# A minibinder on the sheet face of a Flavobacteriaceae HMA domain

The surface this binder covered was a set of β-strands and their neighboring loops on an HMA domain-containing protein from Flavobacteriaceae. It mixed exposed hydrophobic side chains with acidic and basic ones. All structures and binding outcomes here came from computation, with nothing measured.

Target sequence: MKAIAQLDHLKSDEDKRIITRNLSRILNVRILDIDLENQIIFFLYANPLTFQQVKQELWRIGYPIKFCKYPTAQNPYVHHHVTDNYEVA

Starting binder, 74 residues: SNAEDFSEEEFEGMPPYLVAFLLMKWIMEGASPAQRRRRKARVRRMRDRYRKSQPELADYLEDVLRDIDAIDAQ

Computed backbone of the complex, before any changes:
């Protein structure tokens, strides 16, 4: 599955290295591209749980997702307290 | 009409996946359903115009239009 996301605070090659290092620890994720000018990451992920792990990790390391495009198939509900992203209504 | 908010030259040199993503964001930022429909129509015309010369871009734009339709159906 492919995802494209605009991230906060993605400004420099150092940010790119931090993101690459931390996301490399998540199984079944592959970064395809990081575009600094537009603050975009393009990556592959195996399943909806893996996507939630990427989202949580990006938030944890200071690069939260602002806007994201991924397959329109609805993700199965996954228990959200696996993530520390606030799901405030 | 004068409904165009960007020049396609702004996308020169960009990879097709990025062009499609920026256009999806632009459509979704439409303030009204009518503005979103007009923005979708422009992107649809781009897809059709690029089908022969830039088929990868056209494919990404088609995927964007399908995703937006699915979001709108929620």
């Amino acid at each position: 599955m492919k995802a494209i996301a605009q991230l906060d605070h993605l400004k420099s090659d150092e940010d790119k290295r931090i993101i690459t290092r931390n996301l490399s620890r998540i199984l079944n994720v592959r970064i395809l591209d990081i575009d600094l000018e537009n603050q975009i990451i393009f990556f592959l992920y195996a399943n909806p749980l893996t996507f939630q792990q990427v989202k949580q990790e990006l938030w944890r390391i200071g690069y939260p997702i602002k806007f994201c495009k991924y397959p329109t198939a609805q993700n199965p509900y996954v228990h959200h307290h696996v993530t520390d992203n606030y799901e405030v209504a | 009409s004068n409904a165009e908010d960007f020049s396609e030259e702004e996308f020169e040199g960009m990879p097709p996946y990025l062009v499609a993503f920026l256009l999806m964001k632009w459509i979704m930022e439409g303030a009204s359903p009518a503005q979103r429909r007009r923005r979708k129509a422009r992107v649809r015309r781009m897809r059709d115009r690029y089908r022969k010369s830039q088929p990868e871009l056209a494919d990404y734009l088609e995927d964007v239009l399908r995703d937006i339709d699915a979001i709108d159906a929620q």

At the start, the binder's first helix lay across target I4, I40, F42 and F67, and its third helix reached target K69. A script chose the swaps, and each mutant was compared with the parent, meaning the best design up to that point. Swaps always refer to binder residues.

## The first helix and the strands beneath it

Y17N versus the parent: predicted worse. In the first helix, Y17 had rested against target I4, D33 and F42 and hydrogen bonded to D33. With asparagine there, no reliable binding pose emerged. The shorter side chain probably could not cover the hydrophobic patch and still reach the aspartate.

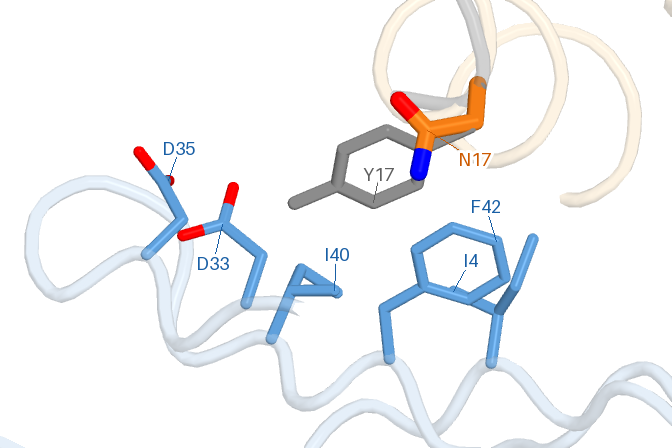
Y17N beside target I4, D33 and F42, with the old side chain in gray, the new one in orange and target residues in blue, as in every close-up. In every panel, a dashed line is a polar contact in that particular model; the description keeps to bonds found in a majority of the models.

For L22F+R49K+D67N, the predicted call was far better, and this mutant became the parent. In the first helix, L22 had touched only target N38, whereas F22 also reached I40. Position 49, in the second helix, had no lasting target contact either way. In the third helix, position 67 gave up its salt bridge to target K69 to lie against T83 and Y86 and hydrogen bond to the D84 backbone.

The pose also shifted, bringing binder M24 onto target Y86 and pulling binder Y17 away from target D33. The extra hydrophobic coverage from F22 was a plausible contributor, but no swap could be credited alone.

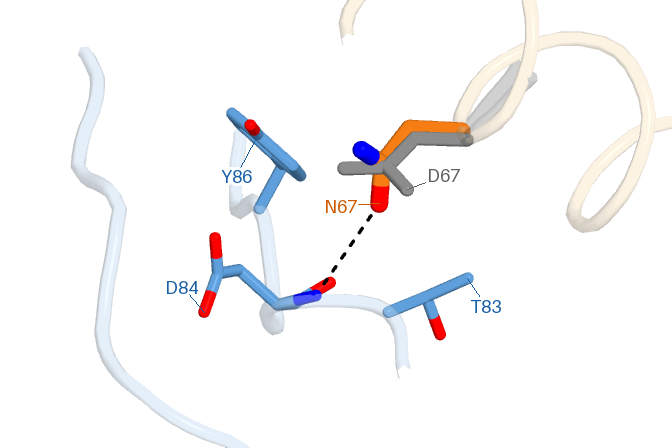
D67N with target T83, D84 and Y86.

With L18N+F21D+N67S present, the binder's hold was predicted to loosen greatly. L18 had sat on target I40, and nearby F21 had spread across target I4, Q6, I40, F67 and their neighbors. N67 had contacted the target's tail. The mutant had no dependable pose, plausibly because polar groups, one of them charged, now faced a greasy surface.

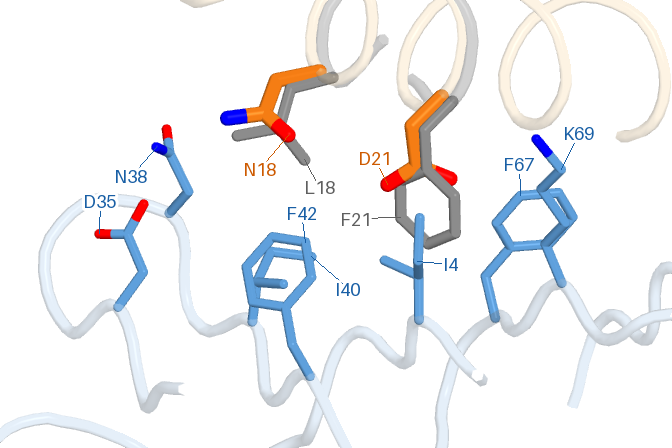
F21D and L18N near target I4, I40 and F67.

## The third helix

Y60W+N67D on the binder sent predicted binding far above the parent's, and both swaps were carried forward. Y60 had made no consistent target contact, but W60 lay against target K2, I4 and F42. The larger indole ring likely reached hydrophobic surface that tyrosine had missed.

Restoring D67 traded the tail contacts for the salt bridge to target K69. The pose moved again, and binder Y17 recovered its hydrogen bond to target D33. Since position 67 had changed in opposite directions in two improved mutants, its own contribution stayed unclear.

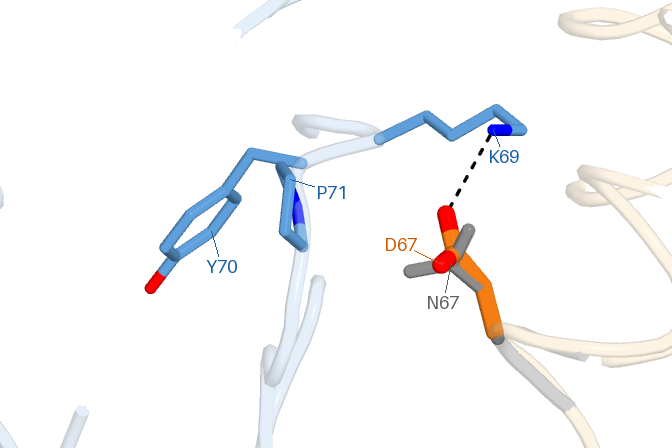
N67D beside target K69, Y70 and P71.

## Along the first helix, from target D33 to P76

Against the new parent, F21I+K25V was predicted to be far worse. F21 had covered target I4, Q6, I40 and F67, while K25, one turn along, had hydrogen bonded to target Q6 and leaned on F67. No convincing pose remained. The replacements were hydrophobic, but isoleucine lacks a flat ring and valine cannot supply that hydrogen bond, so either loss could have mattered.

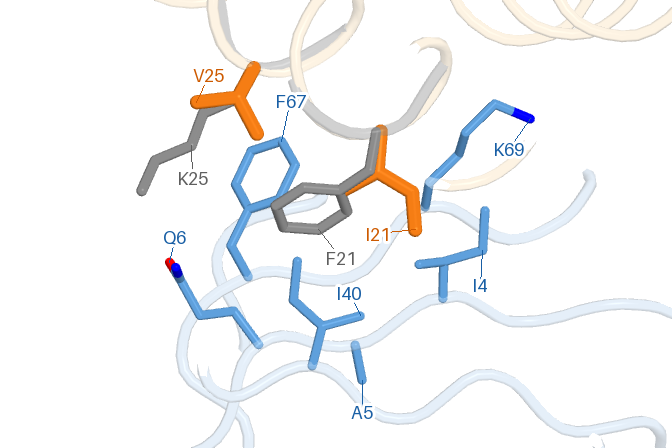
F21I and K25V with target I4, Q6, I40 and F67.

Y17R+M28L+I71Y drew a prediction of far worse. Y17 had occupied its site on target I4, D33 and F42, M28 had touched target F67 and P76, and I71, in the third helix, had also met P76. The mutant could not be placed with confidence. Arginine might have paired with D33 but was probably a poor substitute for the ring, although the other swaps may have shared the blame.

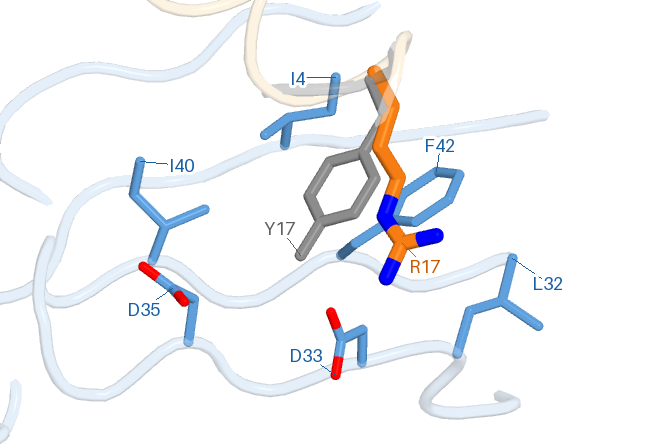
Y17R near target I4, D33, D35 and F42.

Given M28D alone, the hold on the target was expected to weaken sharply. Methionine had spanned target F67 and P76, while aspartate kept only F67, and binder I71 lost P76 as well. A short, charged side chain seemed ill suited to the space between an aromatic ring and a proline.

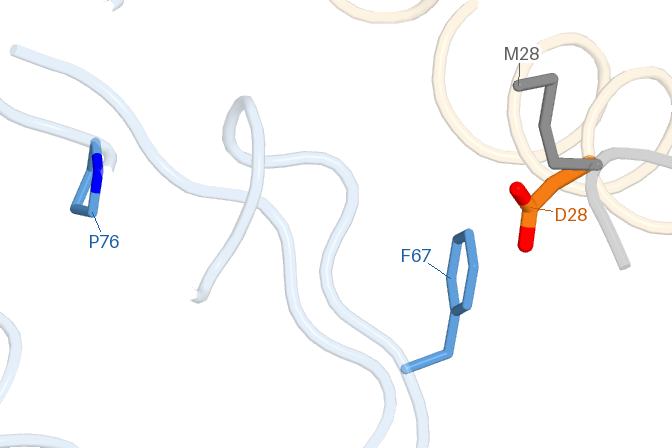
M28D with target F67 and P76.

K25R+D63N+D67E put predicted binding far below the parent's. K25 had engaged target Q6 and F67, and D63 and D67 on the third helix had each formed a salt bridge with target K69. The prediction settled on no clear pose. The swaps looked conservative, yet they removed a negative charge and changed the reach of the other charged groups, any of which might have upset the fit.

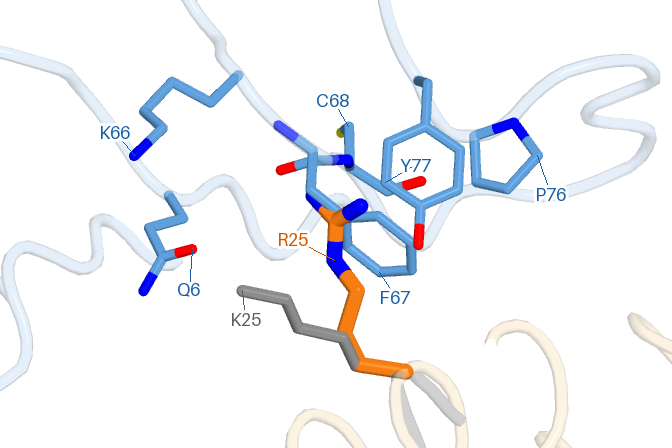
K25R near target Q6, K66 and F67.

F21Y compared with the parent: predicted far worse. Phenylalanine had nestled among target I4, Q6, I40 and F67, and adding just a hydroxyl left no trustworthy pose. The site may have had no room for that oxygen, or no partner to repay the cost of burying it.

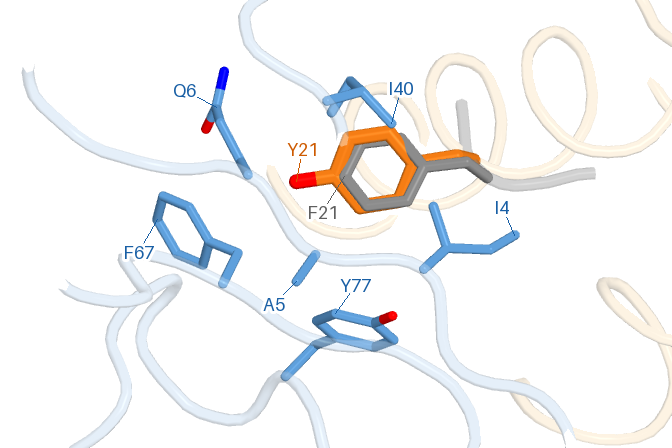
F21Y among target I4, Q6, I40 and F67.

On M24F, the computed call was better, making it the next parent. M24, in the first helix, had touched target K69 and P76. F24 kept both and added F67, and binder D63 gained a salt bridge to target K2. The ring plausibly filled this spot more fully, meeting another aromatic ring while lying along the lysine's hydrocarbon stem.

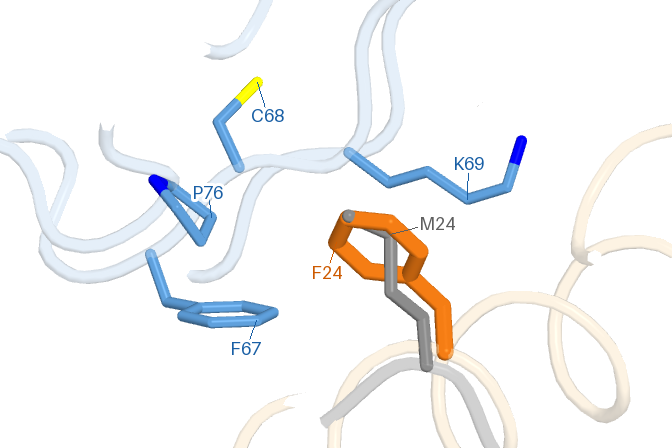
M24F beside target F67, K69 and P76.

Once F21L+F22I was in place, the modelled grip loosened greatly. F21 had filled its site between target I4 and F67, and F22 had covered target N38 and I40. The mutant lacked a credible pose. Both positions stayed hydrophobic, which suggested that size or ring shape mattered at one or both.

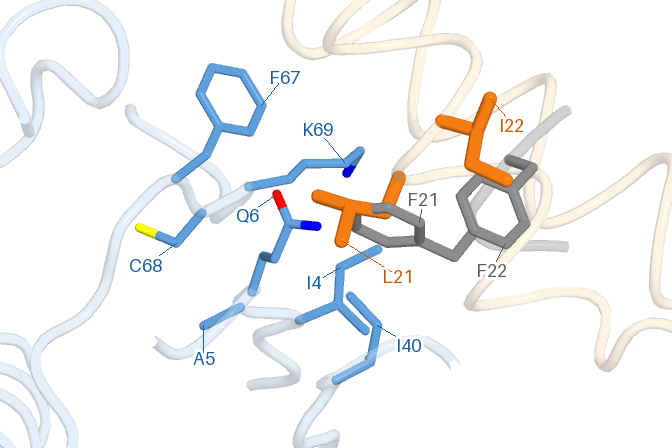
F21L and F22I with target I4, I40 and F67.

Y17K on the binder took predicted binding far down. Tyrosine's contacts with target I4, D33 and F42 gave way to an uncertain pose. Lysine could in principle have formed a salt bridge with D33, but that opportunity apparently did not make up for losing the ring and its hydroxyl.

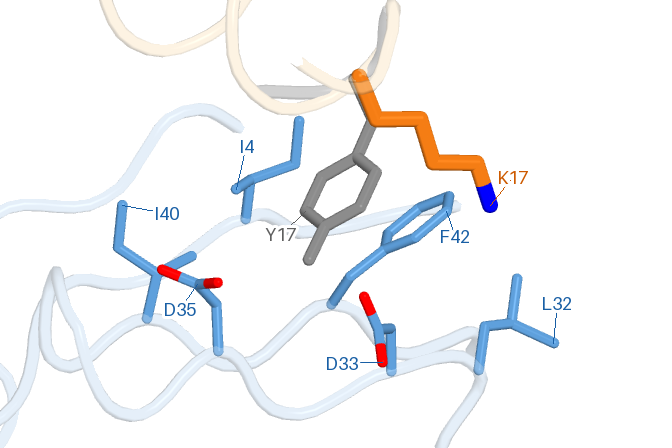
Y17K near target I4, D33 and F42.

F22V relative to the parent: predicted worse. F22 had rested on target N38 and I40, but valine made no stable contact, probably because it was too short. Binder F21 picked up target K69 without offsetting the loss. This single swap supported a role for F22 in the earlier gain from L22F+R49K+D67N.

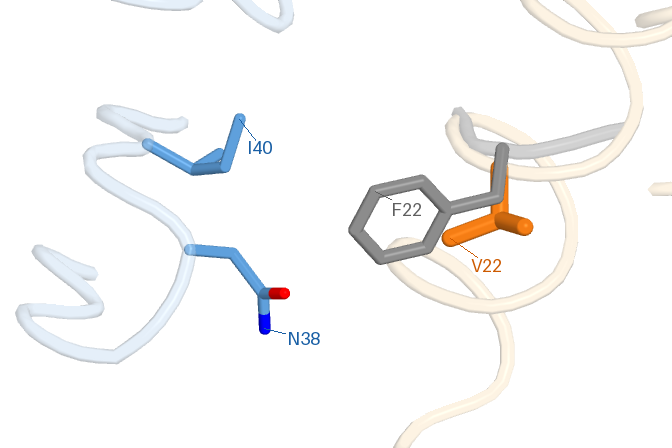
F22V with target N38 and I40.

## The target's loop and the hydrophobic patch

For I71V, the prediction was essentially no difference, so the parent kept isoleucine. In this parent, I71 had touched target A73, whereas valine only grazed target Q74. That contact near the end of the third helix appeared to contribute little.

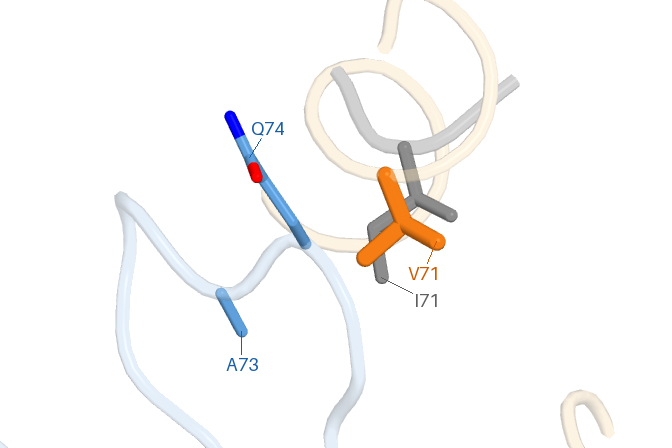
I71V beside target A73 and Q74.

With Y17S+Q74E, the binder's hold was expected to slacken greatly. Y17 had covered target I4 and F42 and bonded to D33. The binder's terminal Q74 had touched and hydrogen bonded to the target's own Q74. No pose was well supported afterward. Serine kept a hydroxyl without tyrosine's reach or ring, which fit the other losses at position 17, but Q74E was not tested separately.

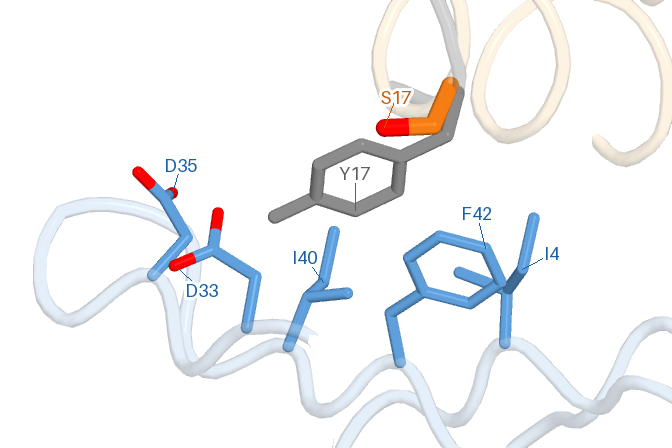
Y17S near target I4, D33 and F42.

F21M left predicted binding far below the parent's. The ring's contacts with target I4, Q6, I40 and F67 were replaced by no dependable arrangement. Methionine is nonpolar and nearly as large, so the site seemed to need phenylalanine's rigid, flat shape.

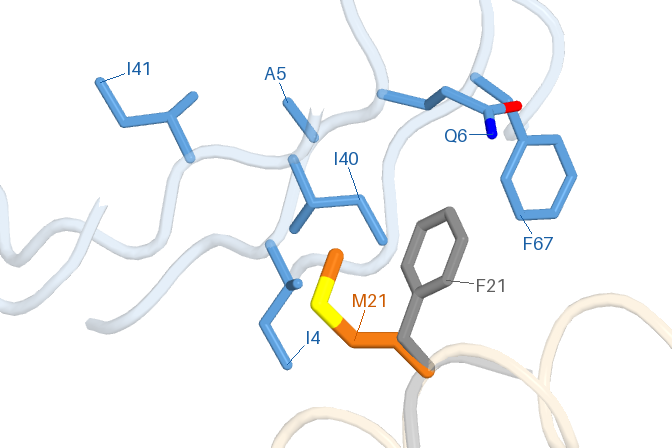
F21M among target I4, Q6, I40 and F67.

L18E+M28Q versus the parent: computed to be far worse. L18 had lain against target D35 and I40, and M28 against target P76. The mutant found no reliable pose. Glutamate would have brought a negative charge close to D35, and glutamine would have made the proline contact more polar, so both were suspects.

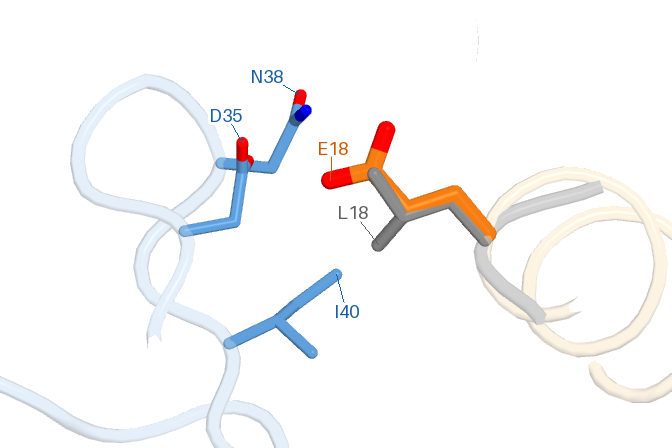
L18E with target D35, N38 and I40.

The predicted verdict on F21Y+K25D was far worse. F21 and K25 had both contacted target Q6 and F67, with the ring extending to I4 and I40, and the mutant's placement was uncertain. F21Y had already caused a large drop alone, so this revealed little about aspartate at position 25.

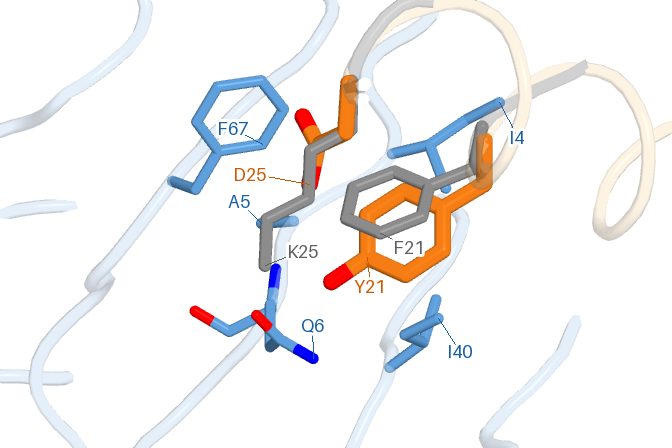
F21Y and K25D near target I4, Q6, I40 and F67.

When Y17K+F22W+K25E was present, the hold was predicted to loosen drastically. The swaps replaced the tyrosine at target D33, the phenylalanine on target N38 and I40, and the lysine bonded to target Q6. No clear pose resulted. Y17K had been enough for a large loss by itself, leaving the effects of the other swaps unresolved.

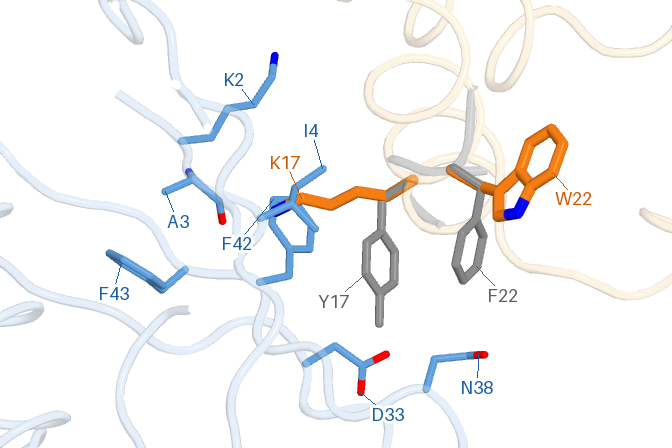
Y17K and F22W with target I4, D33, N38 and F42.

## What this surface wants from a binder

The best design was the M24F mutant, which differed from the start by L22F+M24F+R49K+Y60W. It was predicted to bind far better than the starting binder, with a confidently modelled interface.

Its sequence: SNAEDFSEEEFEGMPPYLVAFFLFKWIMEGASPAQRRRRKARVRRMRDKYRKSQPELADWLEDVLRDIDAIDAQ

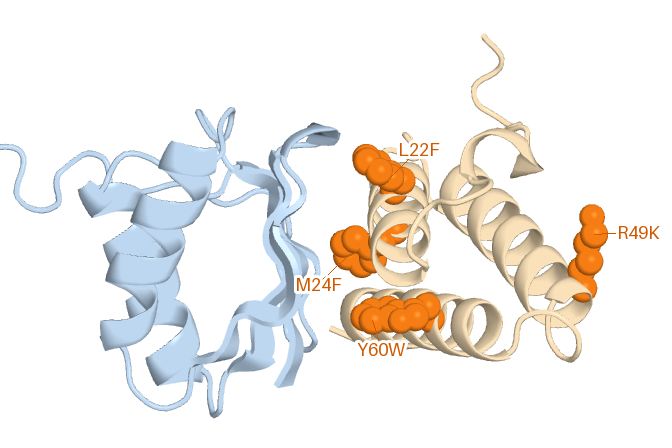
The whole final complex, with the target in pale blue, the binder in pale orange and side chains that differ from the start as orange spheres.

The predictions favored aromatic coverage of target I4, I40, F42 and F67. Binder F21 sat at the center and tolerated neither tyrosine nor methionine, while Y17 combined packing with a hydrogen bond to target D33. Around them, the models preferred F22 over target N38 and I40, and F24 against target F67, K69 and P76. W60 covered target K2, I4 and F42, though it was never tested alone.

The favored design also kept nonpolar L18 and M28, K25 bonded to target Q6, and acidic D63 and D67 facing target K69, with D63 also reaching K2. Of these, only position 28 was varied alone, so the case for the others was weaker. Position 71 accepted isoleucine or valine, and position 49 made no steady contact.

The predictions argued against giving up the ring at 17, altering F21, shrinking F22 to valine, or putting aspartate at 28. Charge pairing was useful-looking at the target's lysines, but across the hydrophobic patch the models favored well-fitted, largely nonpolar side chains.